# Editing a nanobody against a DUF433 protein

The surface this nanobody covers is built around two strands, with loops and helices at their edges. It offers exposed backbone for hydrogen bonds, hydrophobic side chains to rest against and a few charges. It belongs to a DUF433 domain-containing protein from Rhodobacterales, and the sequence shown may be one domain of that protein.

Target: MTATAHIDDLTVNEAAHLAGVSVRKVEKSCEEGIVHKKKYTGYLVKREVFHVPAETVVYTAALKNCANISPNKTFKKRLWRFLRTSRGLGGSFGVADLGEGLLLNLDAIAGTEWSHARSYLAAKNKYLTSDPEILGGEPIIKGTRITCRSVKGRVDAGDTLNDLVEDYDGEIPKEVFEVALTYANSHPVRGRPGAGKPWR

Starting nanobody: QVQLQESGGGLVQAGGSLRLSCAGSGRTSGIVVVAWFRQAPGKEREFVSSIPLSDGRTVYRDSVKGRFTIARDNAANAVYLQMNSLKPEDTAVYYCAALVSYSALGYWGQGTQVTVSS

A model of the two together, with the target as the first chain:
């Protein structure tokens, strides 16, 4: 029942963004019966959305970065089992044995993506919140009314994160704006859906 | 091509220590990572520890962290695995494996038996 039950989960969009793959690639991994997804309401998104374990970032990034190898379903299942049993403590997964003499150095292939995912999860949980009484529940930087969307708007318009830090007199560290920006980039607004559509 | 030979296995009482060694011969200049795996009877082979030869950032399976140490001995062209505080659950055949820069196929030793009695 503790907050840790979902602490290492990402939305499908977040996992795809962090792995540098399409949302479709993450969804395909679930359709193959390898990655398990769950639908629930998180603390930042006000509706039920699909979530996947954070190791999905390493799984999909590793498969992307090994494009000249065509692993079968057995190899994919071995890779996923390795990721789930190794847990990546200390920021590294090491070497996966995919069978038939194949070894995969996960640190070389997806270590950067895993490091970014861990840092993002920690910073998201620490610095971002949603409160229905503040700006309609828009995800904000804790203790402020600064939305993740507004941080992205400033950056899209040409401001740097250092400009944002300066605008708030250094009272909000750069890493806080970084996580807000990553969140907003992972959850882009595609324009307003028509009346009665589910994307309101 | 690379040949790997493990040594140092044996029978030890719980709480004891063993040091495994992985000696390489042949075209060893292409080796970029050395790893230890183990396989208990009836189980799949599992990762234990690895050391990349470039930056030396060691990785350990959670269940051995703090008890096992992987290190390289450049003078002997070898990698060793120091195993302390051994438990019956550590009983397995231990395999050394090498990743090379020029192939996804790894090189494996033949394994050395470690048996930990209670």
């Amino acid at each position: 029942m503790t907050a840790t039950a979902h602490i290492d989960d990402l939305t499908v969009n977040e996992a795809a963004h962090l792995a540098g793959v399409s949302v479709r690639k993450v969804e395909k991994s679930c359709e193959e019966g390898i990655v398990h997804k769950k639908k629930y309401t998180g603390y930042l998104v006000k509706r039920e959305v699909f979530h996947v374990p954070a190791e999905t970032v390493v799984y999909t990034a590793a498969l992307k970065n090994c494009a000249n190898i065509s692993p079968n379903k057995t190899f994919k299942k071995r890779l996923w089992r390795f990721l789930r049993t190794s847990r990546g403590l200390g920021g590294s997964f090491g070497v996966a044995d995919l069978g038939e003499g194949l070894l995969l150095n996960l640190d070389a292939i997806a270590g950067t993506e895993w490091s970014h995912a861990r840092s993002y999860l920690a910073a998201k949980n620490k610095y971002l919140t949603s409160d229905p009484e503040i700006l309609g529940g828009e995800p904000i930087i804790k203790g402020t009314r600064i939305t993740c969307r507004s941080v992205k708007g400033r950056v899209d318009a040409g401001d740097t994160l250092n400009d944002l830090v300066e605008d708030y007199d250094g009272e909000i560290p750069k890493e806080v704006f970084e996580v807000a920006l990553t969140y907003a980039n992972s959850h882009p607004v595609r324009g307003r859906p028509g009346a009665g559509k589910p994307w309101r | 091509q690379v040949q790997l030979q493990e040594s140092g296995g044996g029978l030890v009482q719980a709480g004891g220590s063993l040091r495994l060694s992985c000696a390489g011969s042949g075209r060893t200049s292409g080796i970029v990572v050395v790893a230890w795996f183990r396989q208990a009877p009836g189980k799949e082979r599992e990762f234990v520890s690895s050391i990349p030869l470039s930056d030396g950032r060691t990785v350990y399976r959670d269940s051995v962290k703090g008890r096992f140490t992987i290190a390289r001995d450049n003078a002997a062209n070898a990698v060793y695995l120091q195993m302390n505080s051994l438990k019956p659950e550590d009983t397995a055949v231990y395999y050394c494996a090498a990743l090379v820069s020029y192939s996804a196929l790894g090189y494996w030793g033949q394994g050395t038996q470690v048996t930990v009695s209670s």

All structures and outcomes here are computed, so experiments could tell a different story. Numbering runs sequentially along each chain and follows no antibody scheme. Edits are always to the binder, and each variant is compared with the parent, the best design so far.

At the start, the binder's CDR3 loop forms backbone hydrogen bonds with target G101 and L103. Framework residues F37, F47 and W108 cover a patch that includes target V95 and L103, while binder E44 and R45 form salt bridges with target R81 and D97.

## G106->Q

What happens when a CDR3 glycine becomes glutamine?

Prediction: The variant ranks lower. In the parent, G106 makes a backbone hydrogen bond with target G101, whereas the variant has no reliable pose. Glycine permits close approach and unusual backbone angles, and a side chain may interfere with either.

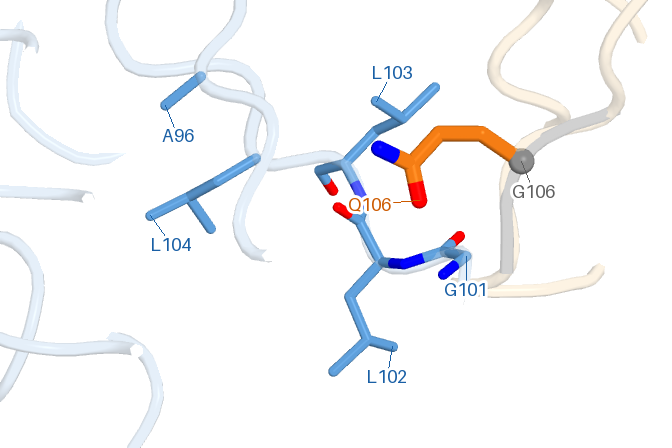
G106->Q overlaid on the parent's pose near target G101, L102 and L103, with the old side chain gray, the new one orange and target residues blue. Dashes in these pictures mark polar contacts in a single prediction; some don't hold up in repeat predictions, and the text doesn't count them.

## Y102->S

How does serine compare with tyrosine earlier in CDR3?

Prediction: Binding is expected to be weaker. Y102 has no consistent target contact in this parent, yet the variant cannot be placed with confidence. The contacts offer no explanation, though the ring might help shape the loop.

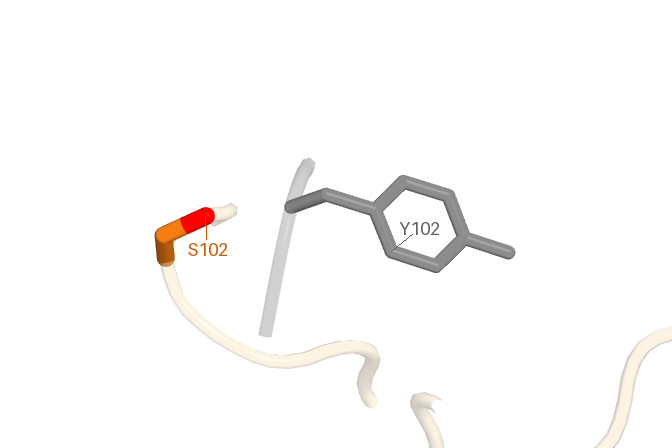
Y102->S overlaid on the parent's pose, with no target residue near enough to draw.

## L105->K

What does a positive charge do in place of this CDR3 leucine?

Prediction: Predicted binding is improved. L105 rests against target G101 and L102, while lysine only grazes them, and binder D62 loses its contact with target L89. Thinner contacts do not explain a gain, but a flexible, charged side chain may suit the neighborhood of acidic target E100. K105 is carried forward.

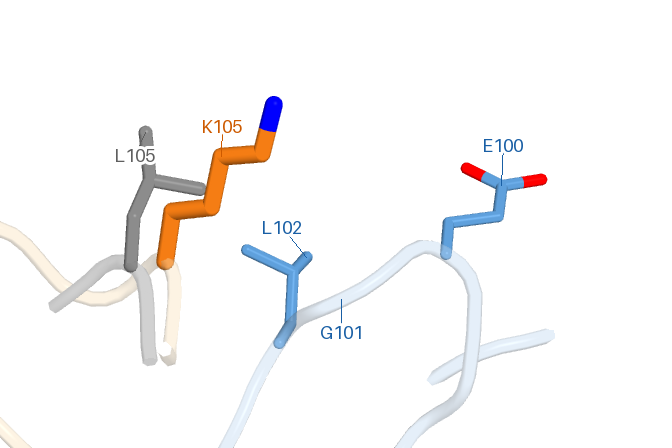
L105->K beside target E100, G101 and L102.

## S50->R

How does arginine fare at position 50 in CDR2?

Prediction: This variant ranks far lower. The parent's serine just brushes target V95, and with arginine no dependable pose emerges. A long, charged side chain is probably hard to accommodate beside that hydrophobic residue.

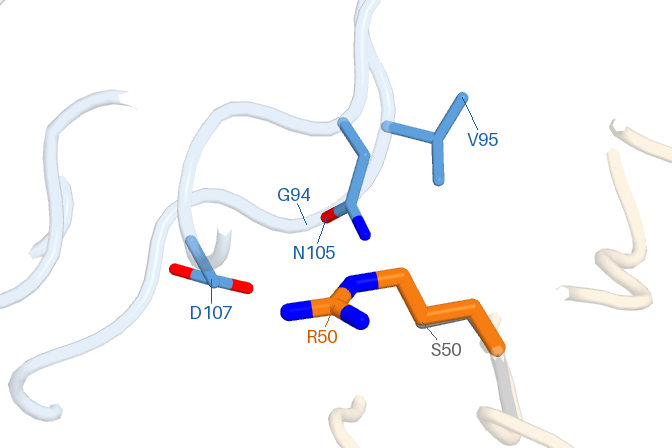
S50->R overlaid on the parent's pose near target G94, V95, N105 and D107.

## S50->L

And what about leucine at the same position?

Prediction: A much weaker binder is expected. Leucine could in principle build on serine's light contact with target V95, but the pose becomes uncertain. Charge alone therefore cannot account for the losses here, and limited room is one possibility.

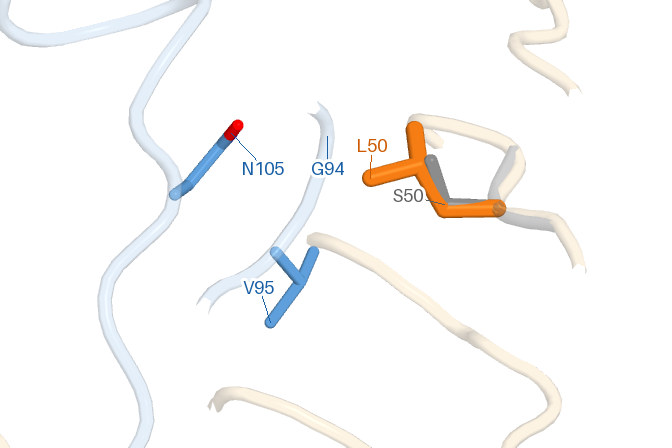
S50->L overlaid on the parent's pose near target G94, V95 and N105.

## P52->T

What follows from swapping a CDR2 proline for threonine?

Prediction: The variant ranks higher. Neither residue keeps a steady hold on the target, but binder K105 gains a hydrogen bond to the backbone of target E100. The effect appears indirect: removing proline's rigid ring may let the binder settle differently. T52 joins the parent.

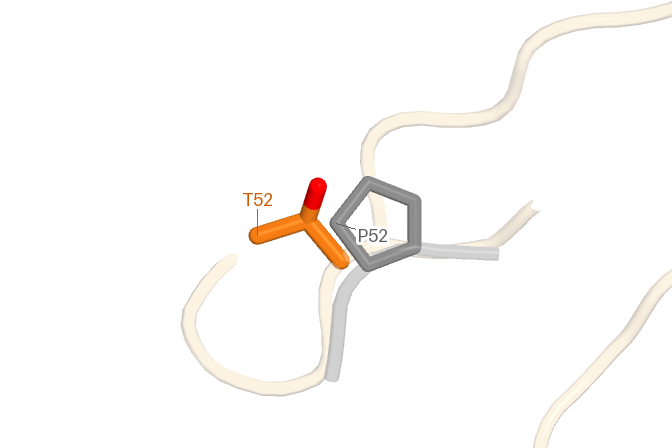
P52->T, with no target residue close enough to be shown.

## V33->I / Y102->R / K105->D

How does a larger CDR1 residue combine with two charge changes in CDR3?

Prediction: Predicted binding is sharply reduced. In the parent, V33 lightly touches target N105. Binder Y102 now makes a backbone hydrogen bond with that residue and lies against target A108 and I109, while binder K105 bonds to target E100 and contacts G101.

The variant has no trustworthy pose. Aspartate cannot donate lysine's side-chain hydrogen bond and may be repelled by target E100, but no single edit can be blamed.

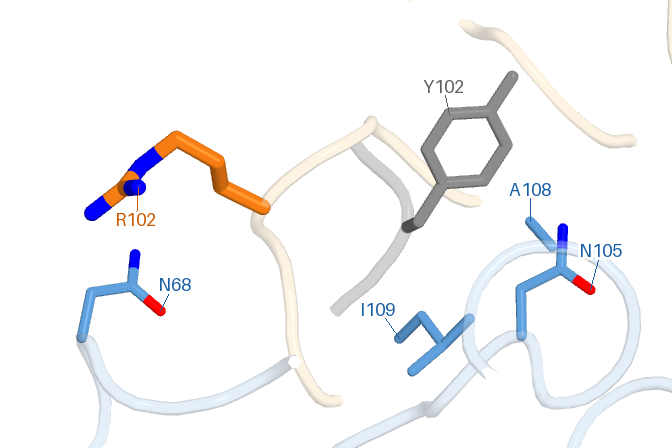
Y102->R overlaid on the parent's pose near target N68, N105, A108 and I109.

## L99->F

What does an aromatic ring do at the base of CDR3?

Prediction: It ranks well below the parent. L99 sits against target V95 and L103, and phenylalanine leaves the complex without a convincing pose. Both side chains are hydrophobic, so shape probably matters, with the branched leucine fitting where a broad ring does not.

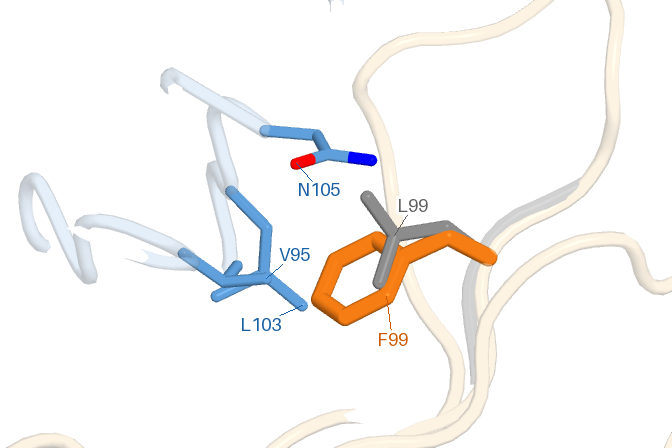
L99->F overlaid on the parent's pose near target V95, L103 and N105.

## A35->H / V59->H / A104->W

What happens with a ring added to each of the three CDRs?

Prediction: The variant is expected to be a far weaker binder. In the parent, A35 contacts target V95, V59 contacts target D107, and A104 pairs its backbone with target L103. No reliable pose remains after the edits. Crowding is plausible, although the three effects cannot be separated.

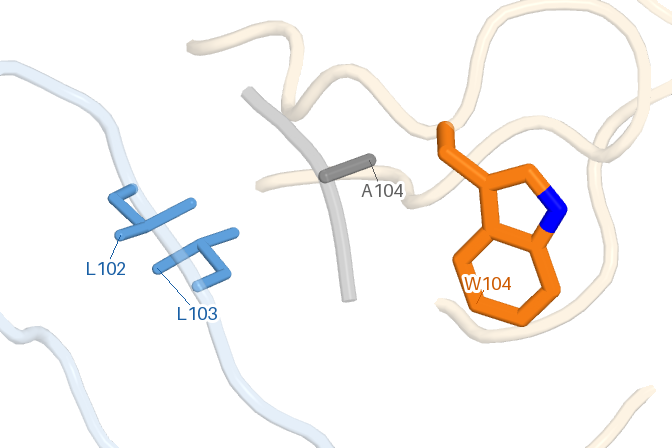
A104->W overlaid on the parent's pose beside target L102 and L103.

## S50->G

How does position 50 respond to having no side chain?

Prediction: Predicted binding falls steeply. The parent's slight contact with target V95 gives way to an uncertain pose. Since arginine, leucine and glycine all do poorly, bulk cannot be the whole story. Serine may offer the right size, or its hydroxyl may support the binder's local structure.

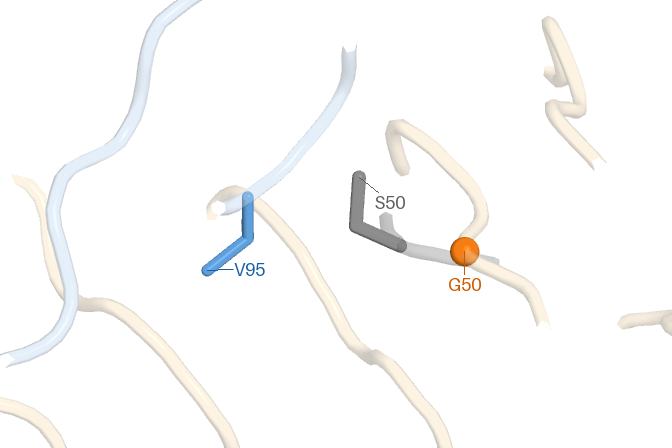
S50->G next to target V95.

## A104->G

What does removing a methyl group from CDR3 do?

Prediction: A stronger binder is expected. Glycine keeps alanine's backbone hydrogen bond with target L103, and the contacts around it rearrange. Binder V33 now rests on target V95 and N105, and binder F47 reaches target F82. Meanwhile, V59 leaves target D107 and L99 leaves target V95.

The smaller, more flexible residue may let the two surfaces seat more comfortably. G104 is kept.

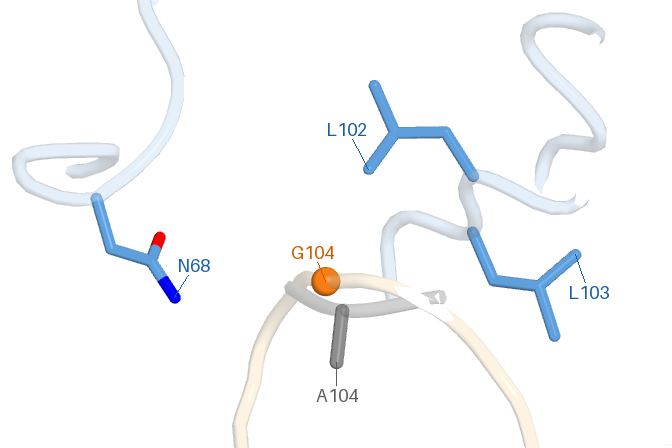
A104->G near target N68, L102 and L103.

## G30->D

Does a negative charge in CDR1 matter?

Prediction: Predicted binding is essentially unchanged. Neither glycine nor aspartate makes a lasting contact with the target, which suggests the charge has little to act on. The parent retains G30.

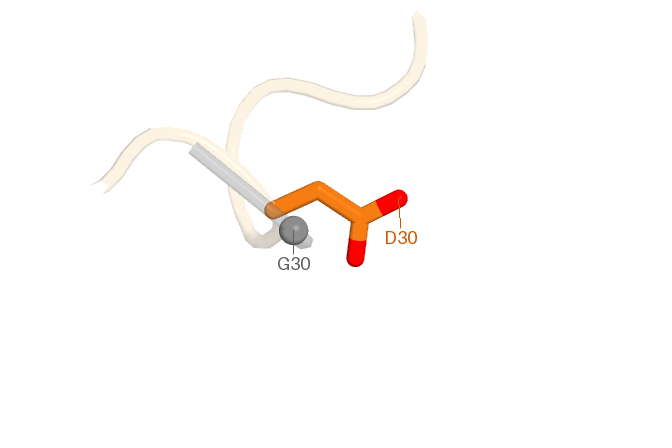
G30->D, with no target residue within drawing range.

## S50->W / V59->T / L99->N

What comes of one bulky and two polar replacements?

Prediction: The combination ranks far lower. In the parent, S50 skims target G94 and V95, V59 lies against target S92 and G94, and L99 contacts target L103. The variant's pose is unresolved. Tryptophan may crowd the site while the polar residues weaken hydrophobic contact, but their individual roles are unknown.

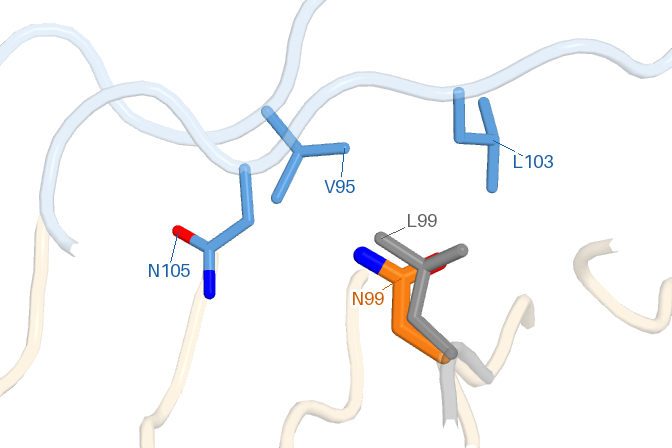
L99->N overlaid on the parent's pose near target V95, L103 and N105.

## G106->W

How does tryptophan compare with glycine at position 106?

Prediction: Binding is expected to be much weaker. The parent's backbone hydrogen bond to target G101 can no longer be assessed, because no credible pose is found. Glutamine and tryptophan differ greatly in chemistry and both rank lower, suggesting that this spot needs glycine's compactness or flexibility.

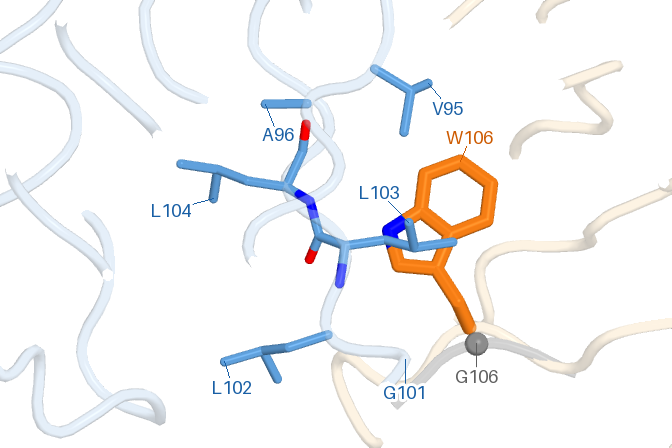
G106->W overlaid on the parent's pose near target V95, A96, G101 and L103.

## S54->K / R57->N / Y102->S

How does serine at 102 fare alongside two CDR2 edits?

Prediction: This variant ranks higher. Position 54 has no steady contact before or after, and asparagine at 57 grazes target S92 as arginine did. Binder S102 preserves the backbone hydrogen bond with target N105 and the contact with I109, but drops A108. Binder V33 also loses target N105.

These contacts do not account for the gain, and no edit can take individual credit. Y102->S alone ranked lower in the starting design, so its effect may depend on the surrounding sequence. All three edits are carried forward.

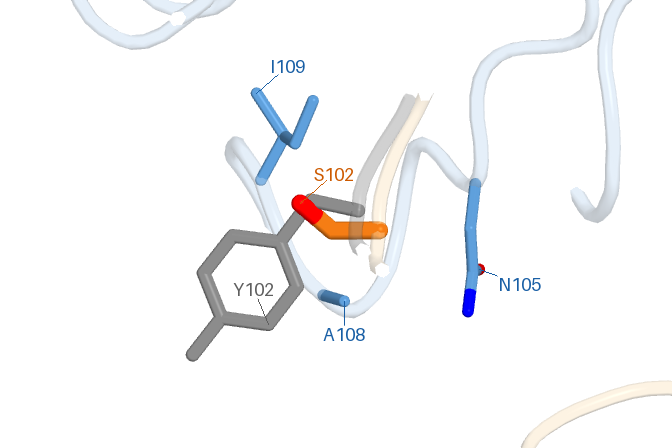
Y102->S beside target N105, A108 and I109.

## K105->F

What happens when the CDR3 lysine becomes phenylalanine?

Prediction: Predicted binding is greatly reduced. K105 donates a hydrogen bond to the backbone of target E100, which phenylalanine's side chain cannot do. F105 finds no stable contact, and the binder shifts position. Leucine also ranked below lysine, consistent with a preference for a flexible hydrogen-bond donor.

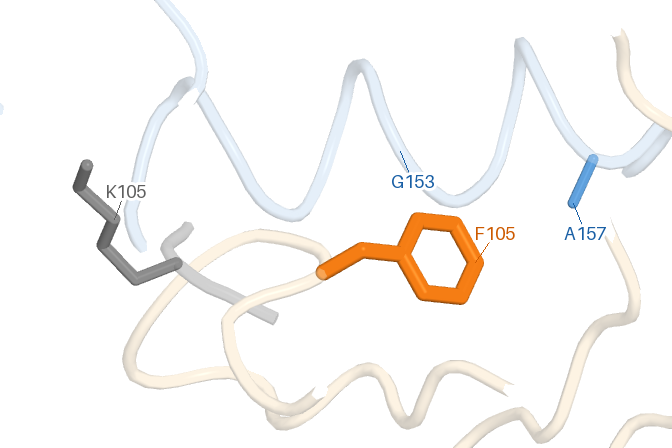
K105->F with the parent overlaid on the new pose, near target G153 and A157.

## The resulting design

The best design carries P52->T / S54->K / R57->N / Y102->S / A104->G / L105->K. It ranks far above the start, and its interface is predicted with confidence.

Final nanobody: QVQLQESGGGLVQAGGSLRLSCAGSGRTSGIVVVAWFRQAPGKEREFVSSITLKDGNTVYRDSVKGRFTIARDNAANAVYLQMNSLKPEDTAVYYCAALVSSSGKGYWGQGTQVTVSS

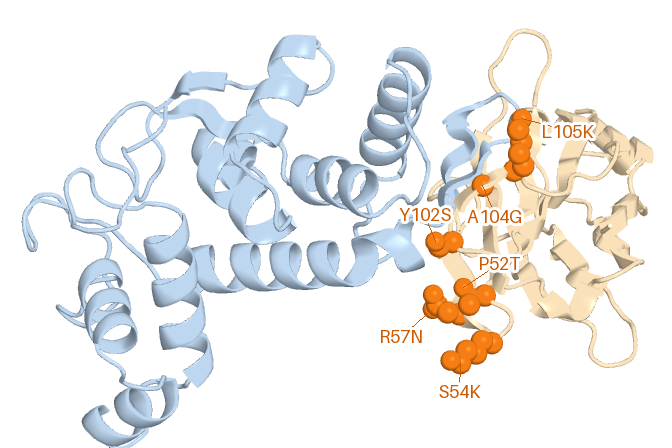
The whole final complex, with the target pale blue, the binder pale orange and side chains that differ from the start as orange spheres.

## What this target wants

The predictions favor a CDR3 that pairs backbone to backbone with the target: binder S102 with target N105, G104 with target L103, and G106 with target G101. Glycine is preferred at both 104 and 106. Between them, lysine at 105 reaches the backbone of target E100 and outranks the hydrophobic alternatives tried.

Beside this pairing lies a hydrophobic patch. Binder V33, A35, F37 and F47 gather on target V95, with F47 also reaching F82, while binder F37, L99 and W108 cover target L103. Salt bridges from binder E44 to target R81 and from binder R45 to target D97 complete the arrangement. These framework residues persist in the modelled interface, though no edit tests them.

The predictions also favor serine at binder 50, leucine at 99 and threonine over proline at 52. They argue against adding bulk at 50, 99 or 106, removing the side chain at 50, or placing phenylalanine at 105. Around the target's strands, a close fit appears to count for more than a larger side chain.